# A helical minibinder against D-ribose pyranase

The surface this binder covers on D-ribose pyranase from Eubacteriales consists mostly of loops, with contributions from strands and helices. It mixes exposed backbone with nonpolar and charged side chains, and the 94-residue minibinder lays two helices across it.

Target sequence: MYNDAVLNGDLNRVLGNMRHTDRLCIADCGLPIPDGVEVIDLSLKMGEPSFLAVLDVVLEHFGVEKIFLASETENMNGALYEQLQKRFSATPCETMPHEDFKKLSATCRAIVRTGENTAYANLILQSSCIF

Starting binder sequence: MSRETRRFLDRAERSQEFTLLSIARMRAAYAEFDAVDPDSPDYPAYLIGAEAAKHMAEHTLESLEQLERQARRFSPAVQREVRRQVRIAERAFQ

This is the structural model for those sequences.
């Protein structure tokens, strides 16, 4: 099963082990990482990789039944919010205050840190996991 | 040095770099905002931009301070290095 689309070994391992309803967080460079959650730090430098670049790679390999997003993202990062709406138009989305989003992130199998430096650029994906 | 320790120290160093750069971006964003005419139709966008930059500076610092707390499970040398990184970032934020 070498499709070679995901070369980062830790990310590939986590994606391959996701089960139905497991959650994965893709985070900007500032999200605090809770104790007990595996961090996959892909950051290279400020802004790189972008949140959307990492998200798009993950979506090629990860079926998503539900997403969770901070309610602040729409107003504080409208450009990113529009891009999320395009990708998830048919997917249930639950929003919550960012402080509650941070608490929810502790339930994730892993948190993927990106170099994204725009505000509130964090998303939790819940696995549909069909296979 | 173990793989786990190396990964932790790399995260802390990266988080400090993000914090210092985010503080600089916050200051630049507020300098731009401070120059905008309050009656300009662009005023709300500049305010949001400055507030977004402040959020990132605060959040990268919060992340770094959390790493300082998480350093407690590592050796005293690791704890001292992470504390040094945090103190530099805290002074820059002030």
């Amino acid at each position: 099963m070498y499709n070679d689309a995901v070369l980062n070994g830790d990310l590939n391992r986590v994606l391959g082990n996701m089960r139905h309803t497991d959650r994965l967080c893709i985070a900007d460079c500032g999200l605090p990482i809770p104790d007990g959650v595996e961090v996959i730090d892909l950051s290279l430098k400020m802004g790189e990789p972008s949140f959307l670049a990492v998200l798009d790679v993950v979506l090629e390999h990860f079926g998503v039944e539900k997403i969770f997003l901070a309610s602040e993202t729409e107003n504080m990062n409208g450009a990113l919010y529009e891009q999320l709406q395009k990708r998830f138009s048919a997917t249930p989305c639950e929003t919550m205050p960012h402080e509650d989003f941070k608490k929810l992130s502790a339930t994730c199998r892993a948190i993927v840190r990106t170099g994204e430096n725009t505000a509130y650029a964090n998303l939790i994906l819940q696995s549909s996991c069909i296979f | 040095m173990s793989r786990e320790t190396r990964r932790f120290l790399d995260r802390a160093e990266r988080s400090q770099e993000f914090t210092l750069l985010s503080i600089a971006r916050m200051r630049a964003a507020y300098a731009e905002f401070d120059a905008v005419d309050p009656d300009s139709p662009d005023y709300p966008a500049y305010l949001i931009g400055a507030e977004a930059a402040k959020h990132m500076a605060e959040h990268t610092l919060e992340s770094l301070e959390q790493l300082e707390r998480q350093a407690r499970r590592f050796s005293p040398a690791v704890q001292r290095e992470v504390r040094r990184q945090v103190r530099i970032a805290e002074r820059a934020f002030q």

All structures and binding outcomes here are computed predictions, with nothing measured experimentally. Each round makes replacements in the running best, which is initially the starting binder.

## The central loops and their rim

What does Arg11Tyr/Phe18Tyr/Thr60Leu/Phe74His do? Predicted affinity rises, and this becomes the running best. Tyr11 keeps arginine's contact with target Val39 and adds Asp41 and Arg113. Tyr18, now bearing a hydroxyl, gains a hydrogen bond to target Ser43. Leu60 offers target Cys29 and Gly30 a larger nonpolar side chain, while position 74 makes no lasting contact either way. No single replacement can take the credit.

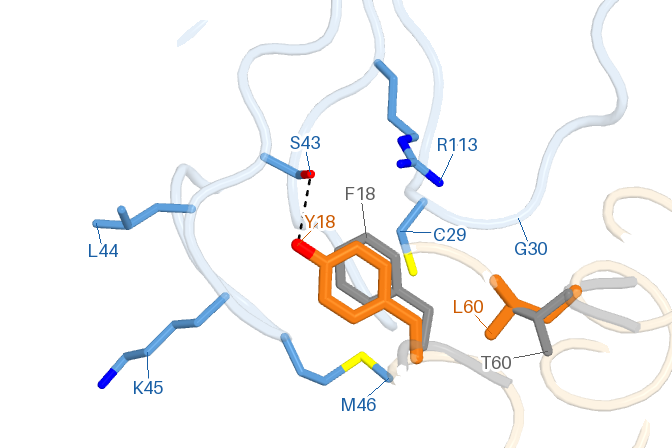
Phe18Tyr and Thr60Leu near target Cys29, Gly30, Ser43 and Met46, with old side chains gray, new ones orange and target residues blue. Throughout, dashed lines are the polar contacts of just the one model drawn; the text goes by what most predictions agree on, which may be fewer bonds.

What follows from Gln70Asn? The binder is predicted to bind much more weakly. Gln70 hydrogen-bonds to target Asp35 and the Ile33 backbone, whereas the shorter asparagine only rests against Asp35.

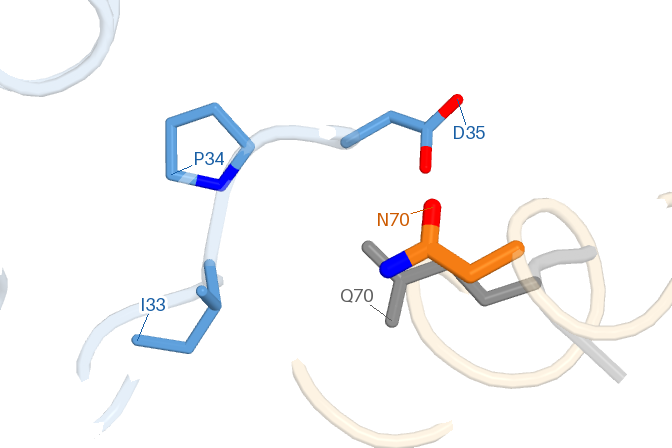
Gln70Asn beside target Ile33, Pro34 and Asp35.

How does His59Ser fare? It is expected to help, and joins the running best. Histidine lies against target His98 and Tyr120; serine instead hydrogen-bonds to the target's Gly30 backbone. Binder His55 gains contact with target His98 and Ala119, and binder Ile48 with target Met76, suggesting that a small residue lets the second helix settle more snugly.

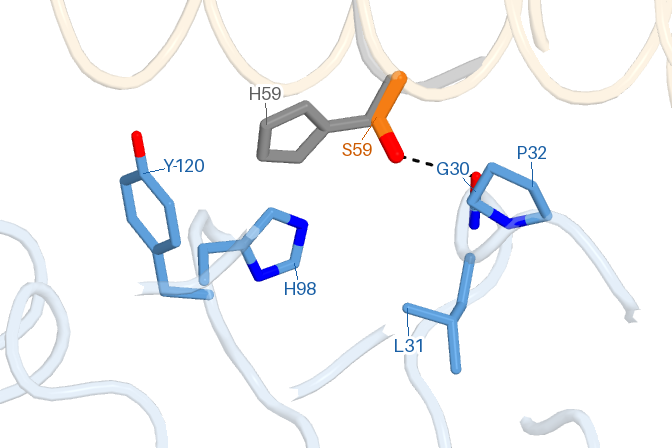
His59Ser among target Gly30, His98 and Tyr120.

What about Ser22Asn/Arg25Lys/Leu60Phe/Glu62Pro? Predicted affinity falls sharply. Pro62 still touches target Pro32 but loses glutamate's salt bridge to Lys102, and proline may also distort the helix. Phe60 keeps leucine's partners, Asn22 stays marginal and Lys25 meets target Met46, so proline is a plausible but unproven cause.

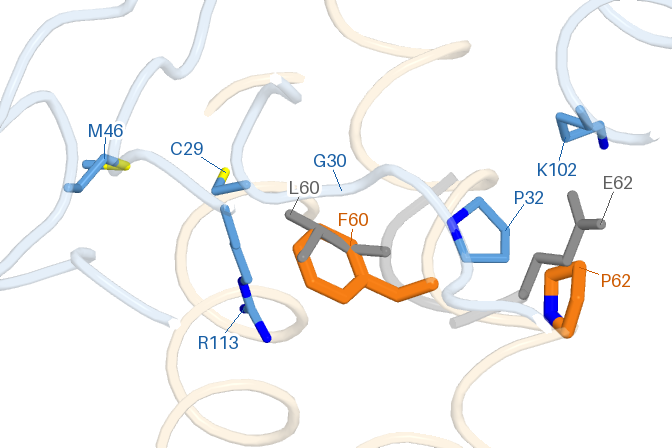
Leu60Phe and Glu62Pro near target Cys29, Gly30, Pro32 and Lys102.

## The strands and neighboring loops

How does Tyr11Phe/Arg14Thr/Leu21Met/His55Phe compare? It is predicted to impair binding. Thr14 gives up the salt bridge to target Asp41, and Phe55 cannot form histidine's hydrogen bond to target Tyr120. Phe11 and Met21 preserve the earlier packing, which points toward the lost polar contacts.

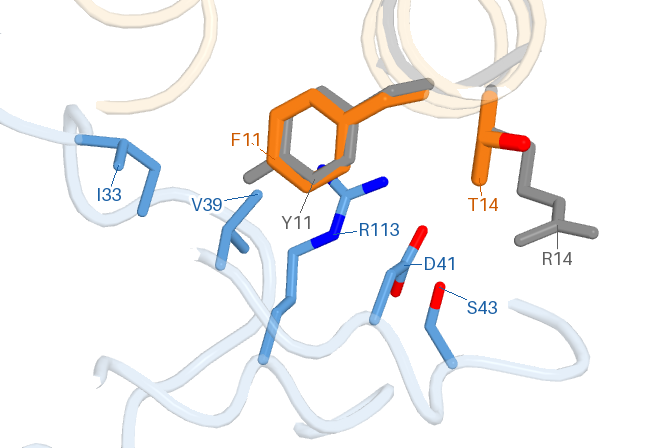
Tyr11Phe and Arg14Thr near target Val39, Asp41 and Arg113.

What happens with Leu21Val/Ser22Asp/Ser59Met/Leu60Trp? The set is expected to hurt badly. Met59 trades the hydrogen bond to target Gly30 for packing, while the other three keep their neighbors. Farther off, binder Arg7 loses target Asp10, and binder Tyr11 leaves target Val39 and Asp41. Added bulk at 59 and 60 may shift the whole binder.

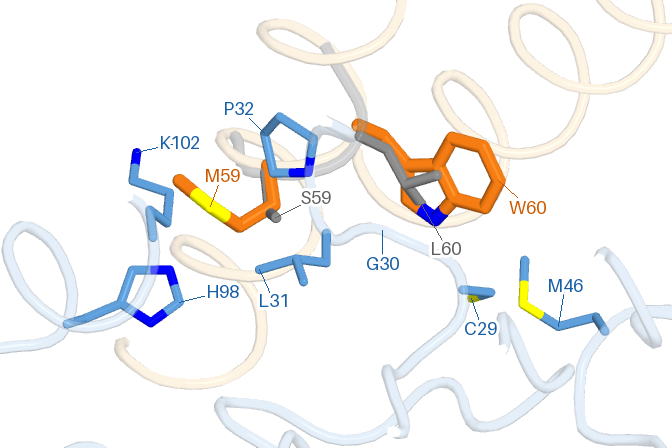
Ser59Met and Leu60Trp near target Cys29, Gly30, Pro32 and His98.

Where does Arg14Lys/Met56Arg/Glu62Lys/Gln70Tyr lead? Predicted affinity drops steeply, and the binder cannot be placed reliably, leaving its new contacts unknown. All four original residues touch the target. One possible problem is repulsion, since lysine replaces the glutamate paired with target Lys102.

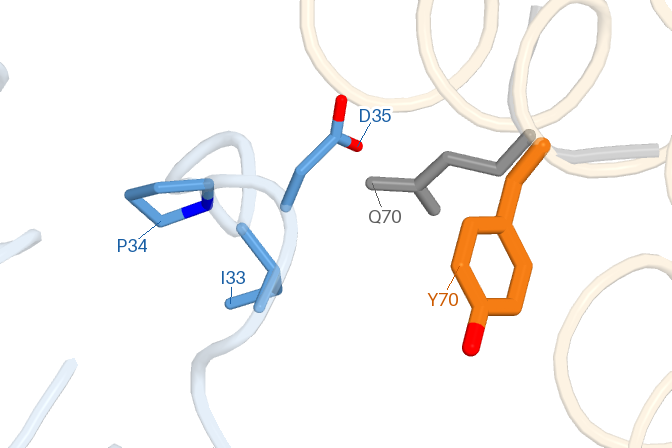
Gln70Tyr laid onto the earlier design's pose, beside target Ile33 and Asp35.

## Around the target's Gly30 loop and Arg113

What does Gln70Asn do now that the binder carries Ser59? Predicted binding is about the same, and the running best keeps Gln70. Asparagine again forfeits the hydrogen bonds to target Ile33 and Asp35, so these are not always essential. The contacts do not explain why the two rounds differ.

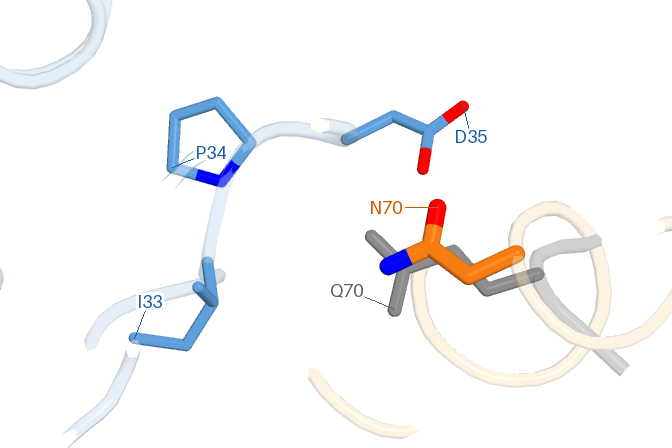
Gln70Asn alongside target Ile33, Pro34 and Asp35.

What comes of Arg7Ile/Ser15Thr/Ile48Val/Ser59Arg? This variant is predicted to bind far more weakly. Ile7 loses the salt bridge to target Asp10, and Val48 falls short of target Met76. Arg59 bonds to target Tyr120 instead of Gly30, perhaps displacing binder His55, which loses some packing. Thr15 retains the bond to target Arg113.

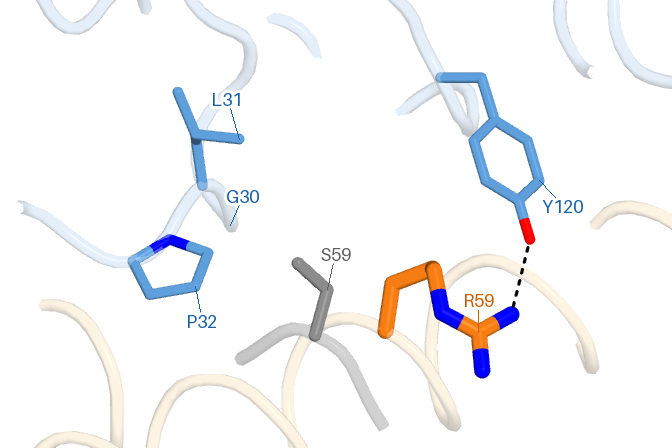
Ser59Arg near target Gly30, Pro32 and Tyr120.

And Ser15Thr alone? Predicted affinity holds roughly steady, and Ser15 stays. Both side chains carry a hydroxyl and hydrogen-bond to target Arg113, so the previous round's loss probably involves its other replacements.

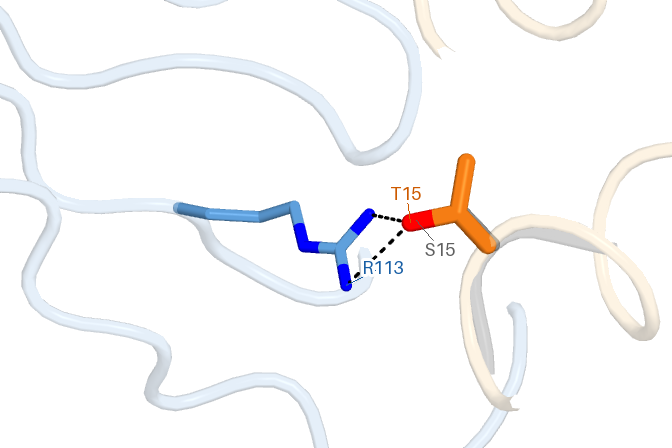
Ser15Thr beside target Arg113.

## The target's Met76 edge and Met46 loop

What is the effect of Ile48Tyr? It is predicted to impair binding severely, and no trustworthy bound arrangement emerges. Isoleucine makes a nonpolar contact with target Met76, where the larger, more polar tyrosine may not fit.

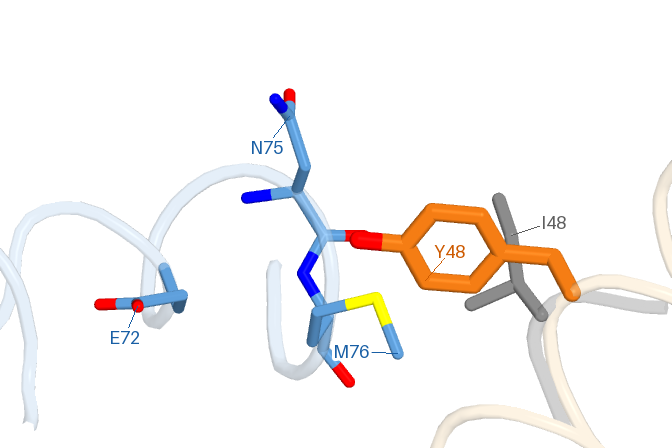
Ile48Tyr laid onto the earlier design's pose, near target Glu72, Asn75 and Met76.

How does Tyr11Phe/Glu51Leu/His55Phe/Met56Lys turn out? Predicted affinity falls greatly, with the binder's placement too uncertain to read contacts. Phe55 removes the group that bonds to target Tyr120, and Lys56 brings charge where methionine lies against target Asp28 and Asn117. Neither effect can be separated from the other replacements.

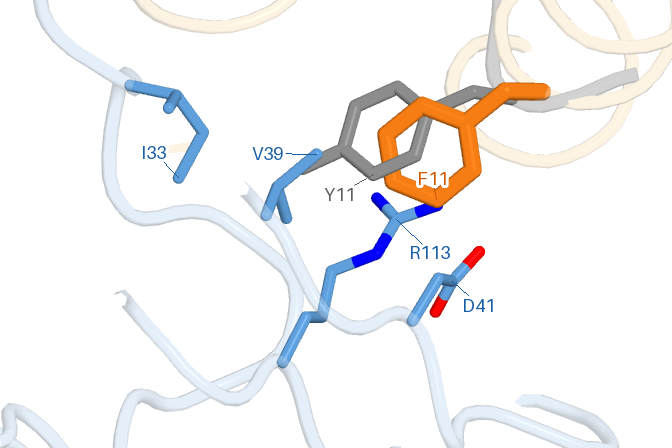
Tyr11Phe laid onto the earlier design's pose, near target Val39, Asp41 and Arg113.

What does Arg7Asn/Tyr18His/Arg25Tyr/Ile48Leu bring? It is expected to hurt considerably. Tyr18 spans target Cys29, Ser43, Lys45, Met46 and Arg113, whereas the smaller His18 only grazes Met46, a likely contributor. Asn7 also loses the salt bridge to target Asp10. Tyr25 has no lasting partner, and Leu48 still reaches target Met76.

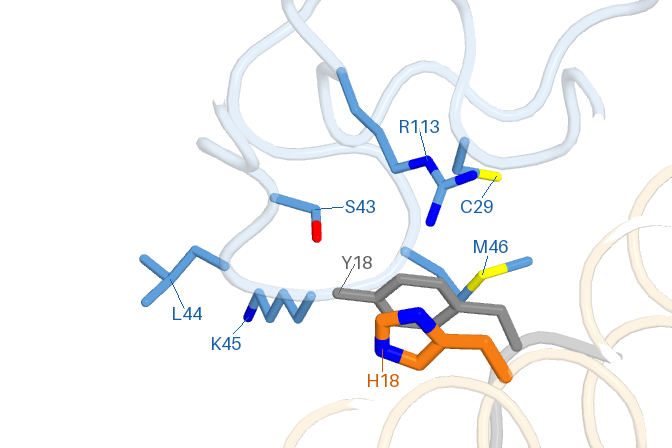
Tyr18His among target Cys29, Ser43, Lys45, Met46 and Arg113.

## From the periphery to the center

Does Tyr30Glu change anything? Predicted binding is essentially unchanged, and the replacement is not kept. Neither side chain steadily touches the target, which probably explains the tolerance.

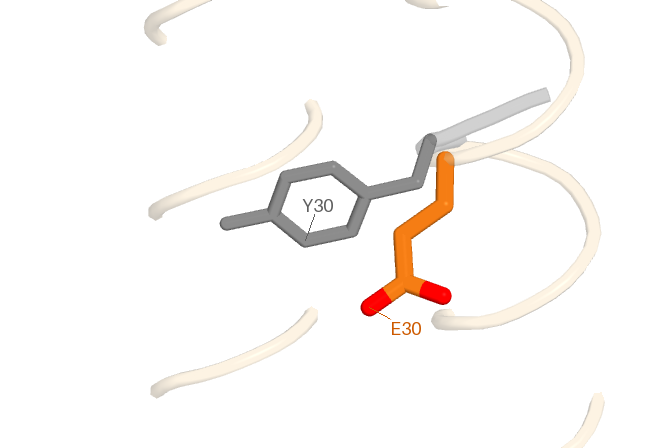
Tyr30Glu, with no target residue close enough to draw.

What results from Tyr11Lys/Pro44Lys/Met56Val/Leu60Ala? The binder is predicted to bind more weakly. Lys11 loses the ring's contacts with the target strands, and Ala60 only brushes target Gly30. Val56 moves from target Asp28 and Asn117 to Thr118 and Ala119, while position 44 stays out of contact. Reduced packing is a reasonable explanation.

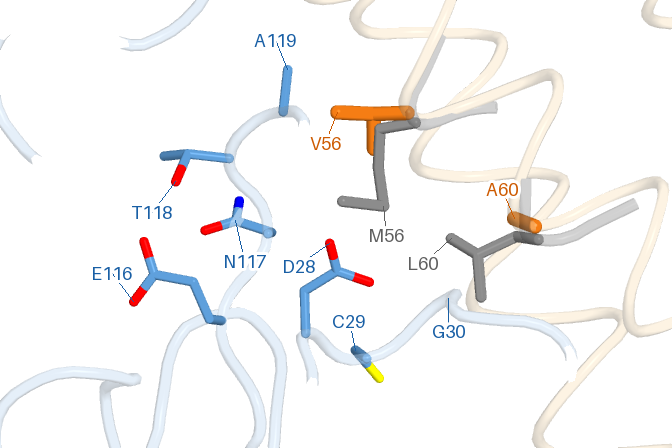
Met56Val and Leu60Ala near target Asp28, Gly30, Asn117 and Ala119.

How about Ser63Ala? Predicted affinity is about level, and Ser63 remains. Either residue rests on target Pro32, suggesting that the hydroxyl adds little.

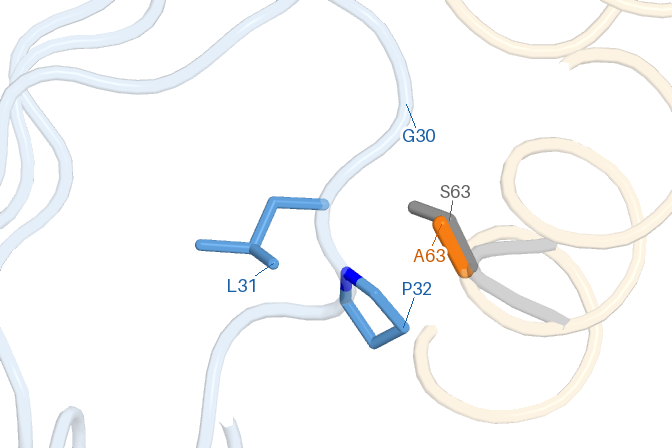
Ser63Ala beside target Gly30, Leu31 and Pro32.

## The patch around target Ala119

What does Tyr11Phe/Ala52Glu/Ser59Lys/Ser63Ala do? It is predicted to impair binding greatly, with no dependable placement of the binder. Ala52 skims target Met76 and Ala119, and Ser59 bonds to target Gly30, so long charged side chains may crowd both sites. Ser63Ala, neutral alone, is a less likely cause.

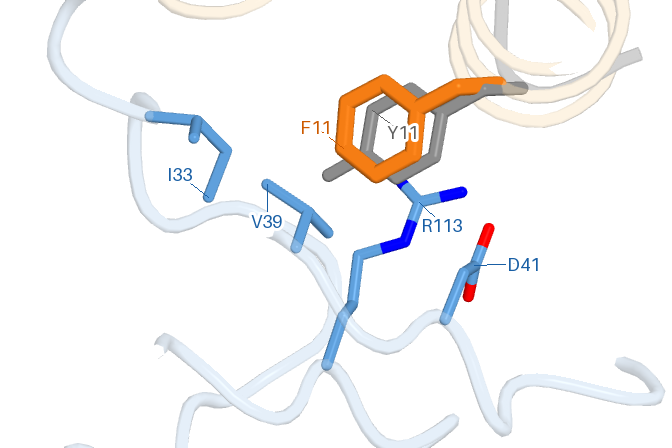
Tyr11Phe near target Ile33, Val39, Asp41 and Arg113.

How does Arg7Asp/Ala52Gln/His55Phe/Gln66Glu fare? It is expected to hurt. Gln52 gains a hydrogen bond to the target's Met76 backbone, but Phe55 loses the one to target Tyr120. Asp7 and Glu66 give up bonds to target Asp10 and Asp35 respectively, plausibly because like charges repel.

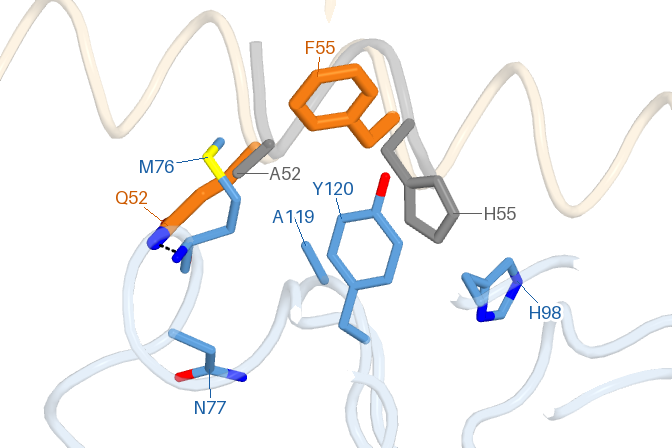
His55Phe and Ala52Gln near target Met76, His98, Ala119 and Tyr120.

What happens with Leu21Phe/Ala52Thr/Met56Gln/Leu60Ala? Predicted affinity falls a long way, and the modelled complex is too uncertain to show why. The set enlarges the residues facing target Met46 and Ala119, makes position 56 more polar and shrinks the side chain covering target Cys29 and Gly30.

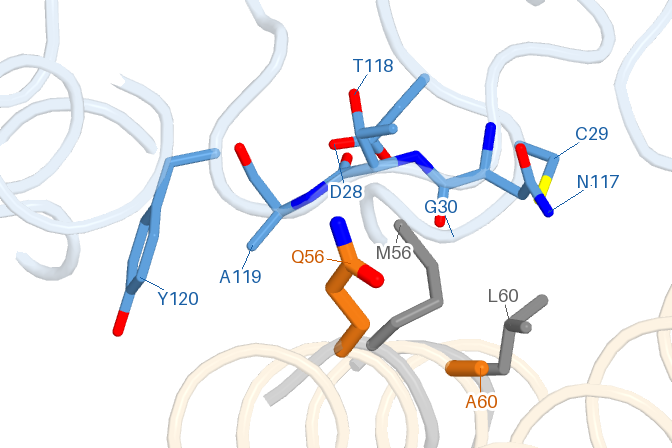
Met56Gln and Leu60Ala laid onto the earlier design's pose, near target Asp28, Cys29, Gly30 and Asn117.

## The whole interface

The best design overall carries Arg11Tyr/Phe18Tyr/His59Ser/Thr60Leu/Phe74His. It is predicted to bind more tightly than the start, with a confidently modelled interface.

Final binder sequence: MSRETRRFLDYAERSQEYTLLSIARMRAAYAEFDAVDPDSPDYPAYLIGAEAAKHMAESLLESLEQLERQARRHSPAVQREVRRQVRIAERAFQ

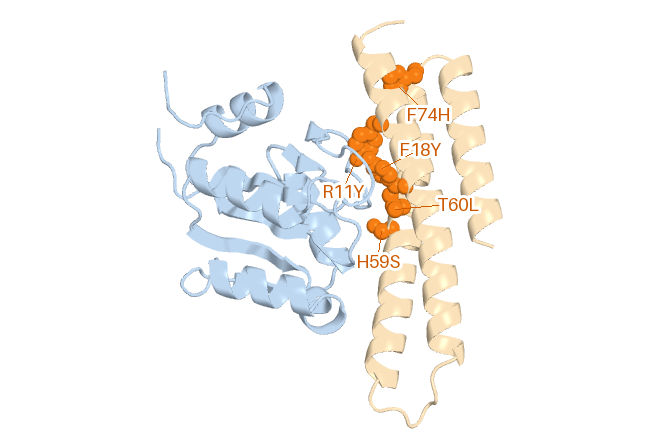
The final complex, with the target pale blue, the binder pale orange and side chains that differ from the start as orange spheres.

On the binder's first helix, the predictions favor broad aromatic side chains: Tyr11 over target Val39, Asp41 and Arg113, and Tyr18 against target Cys29 and the Ser43 loop. Binder Arg7 and Arg14 supply positive charge for target Asp10 and Asp41, and nonpolar Leu21 covers target Met46.

On the second helix, single replacements support a small serine at 59, bonding to the target's Gly30 backbone, and isoleucine over tyrosine at 48. Grouped replacements give less direct support for His55 bonding to target Tyr120, Met56 and Leu60 packing centrally, and Glu62 pairing with target Lys102. Glutamine is the safer choice at 70, while Thr15, Glu30 and Ala63 are each tolerated.

The predictions disfavor designs that put long side chains at binder position 59, bring charge to 56, shrink the rings at 11 or 18, reverse salt-bridging charges or place proline mid-helix, though these warnings rest mostly on replacements made together.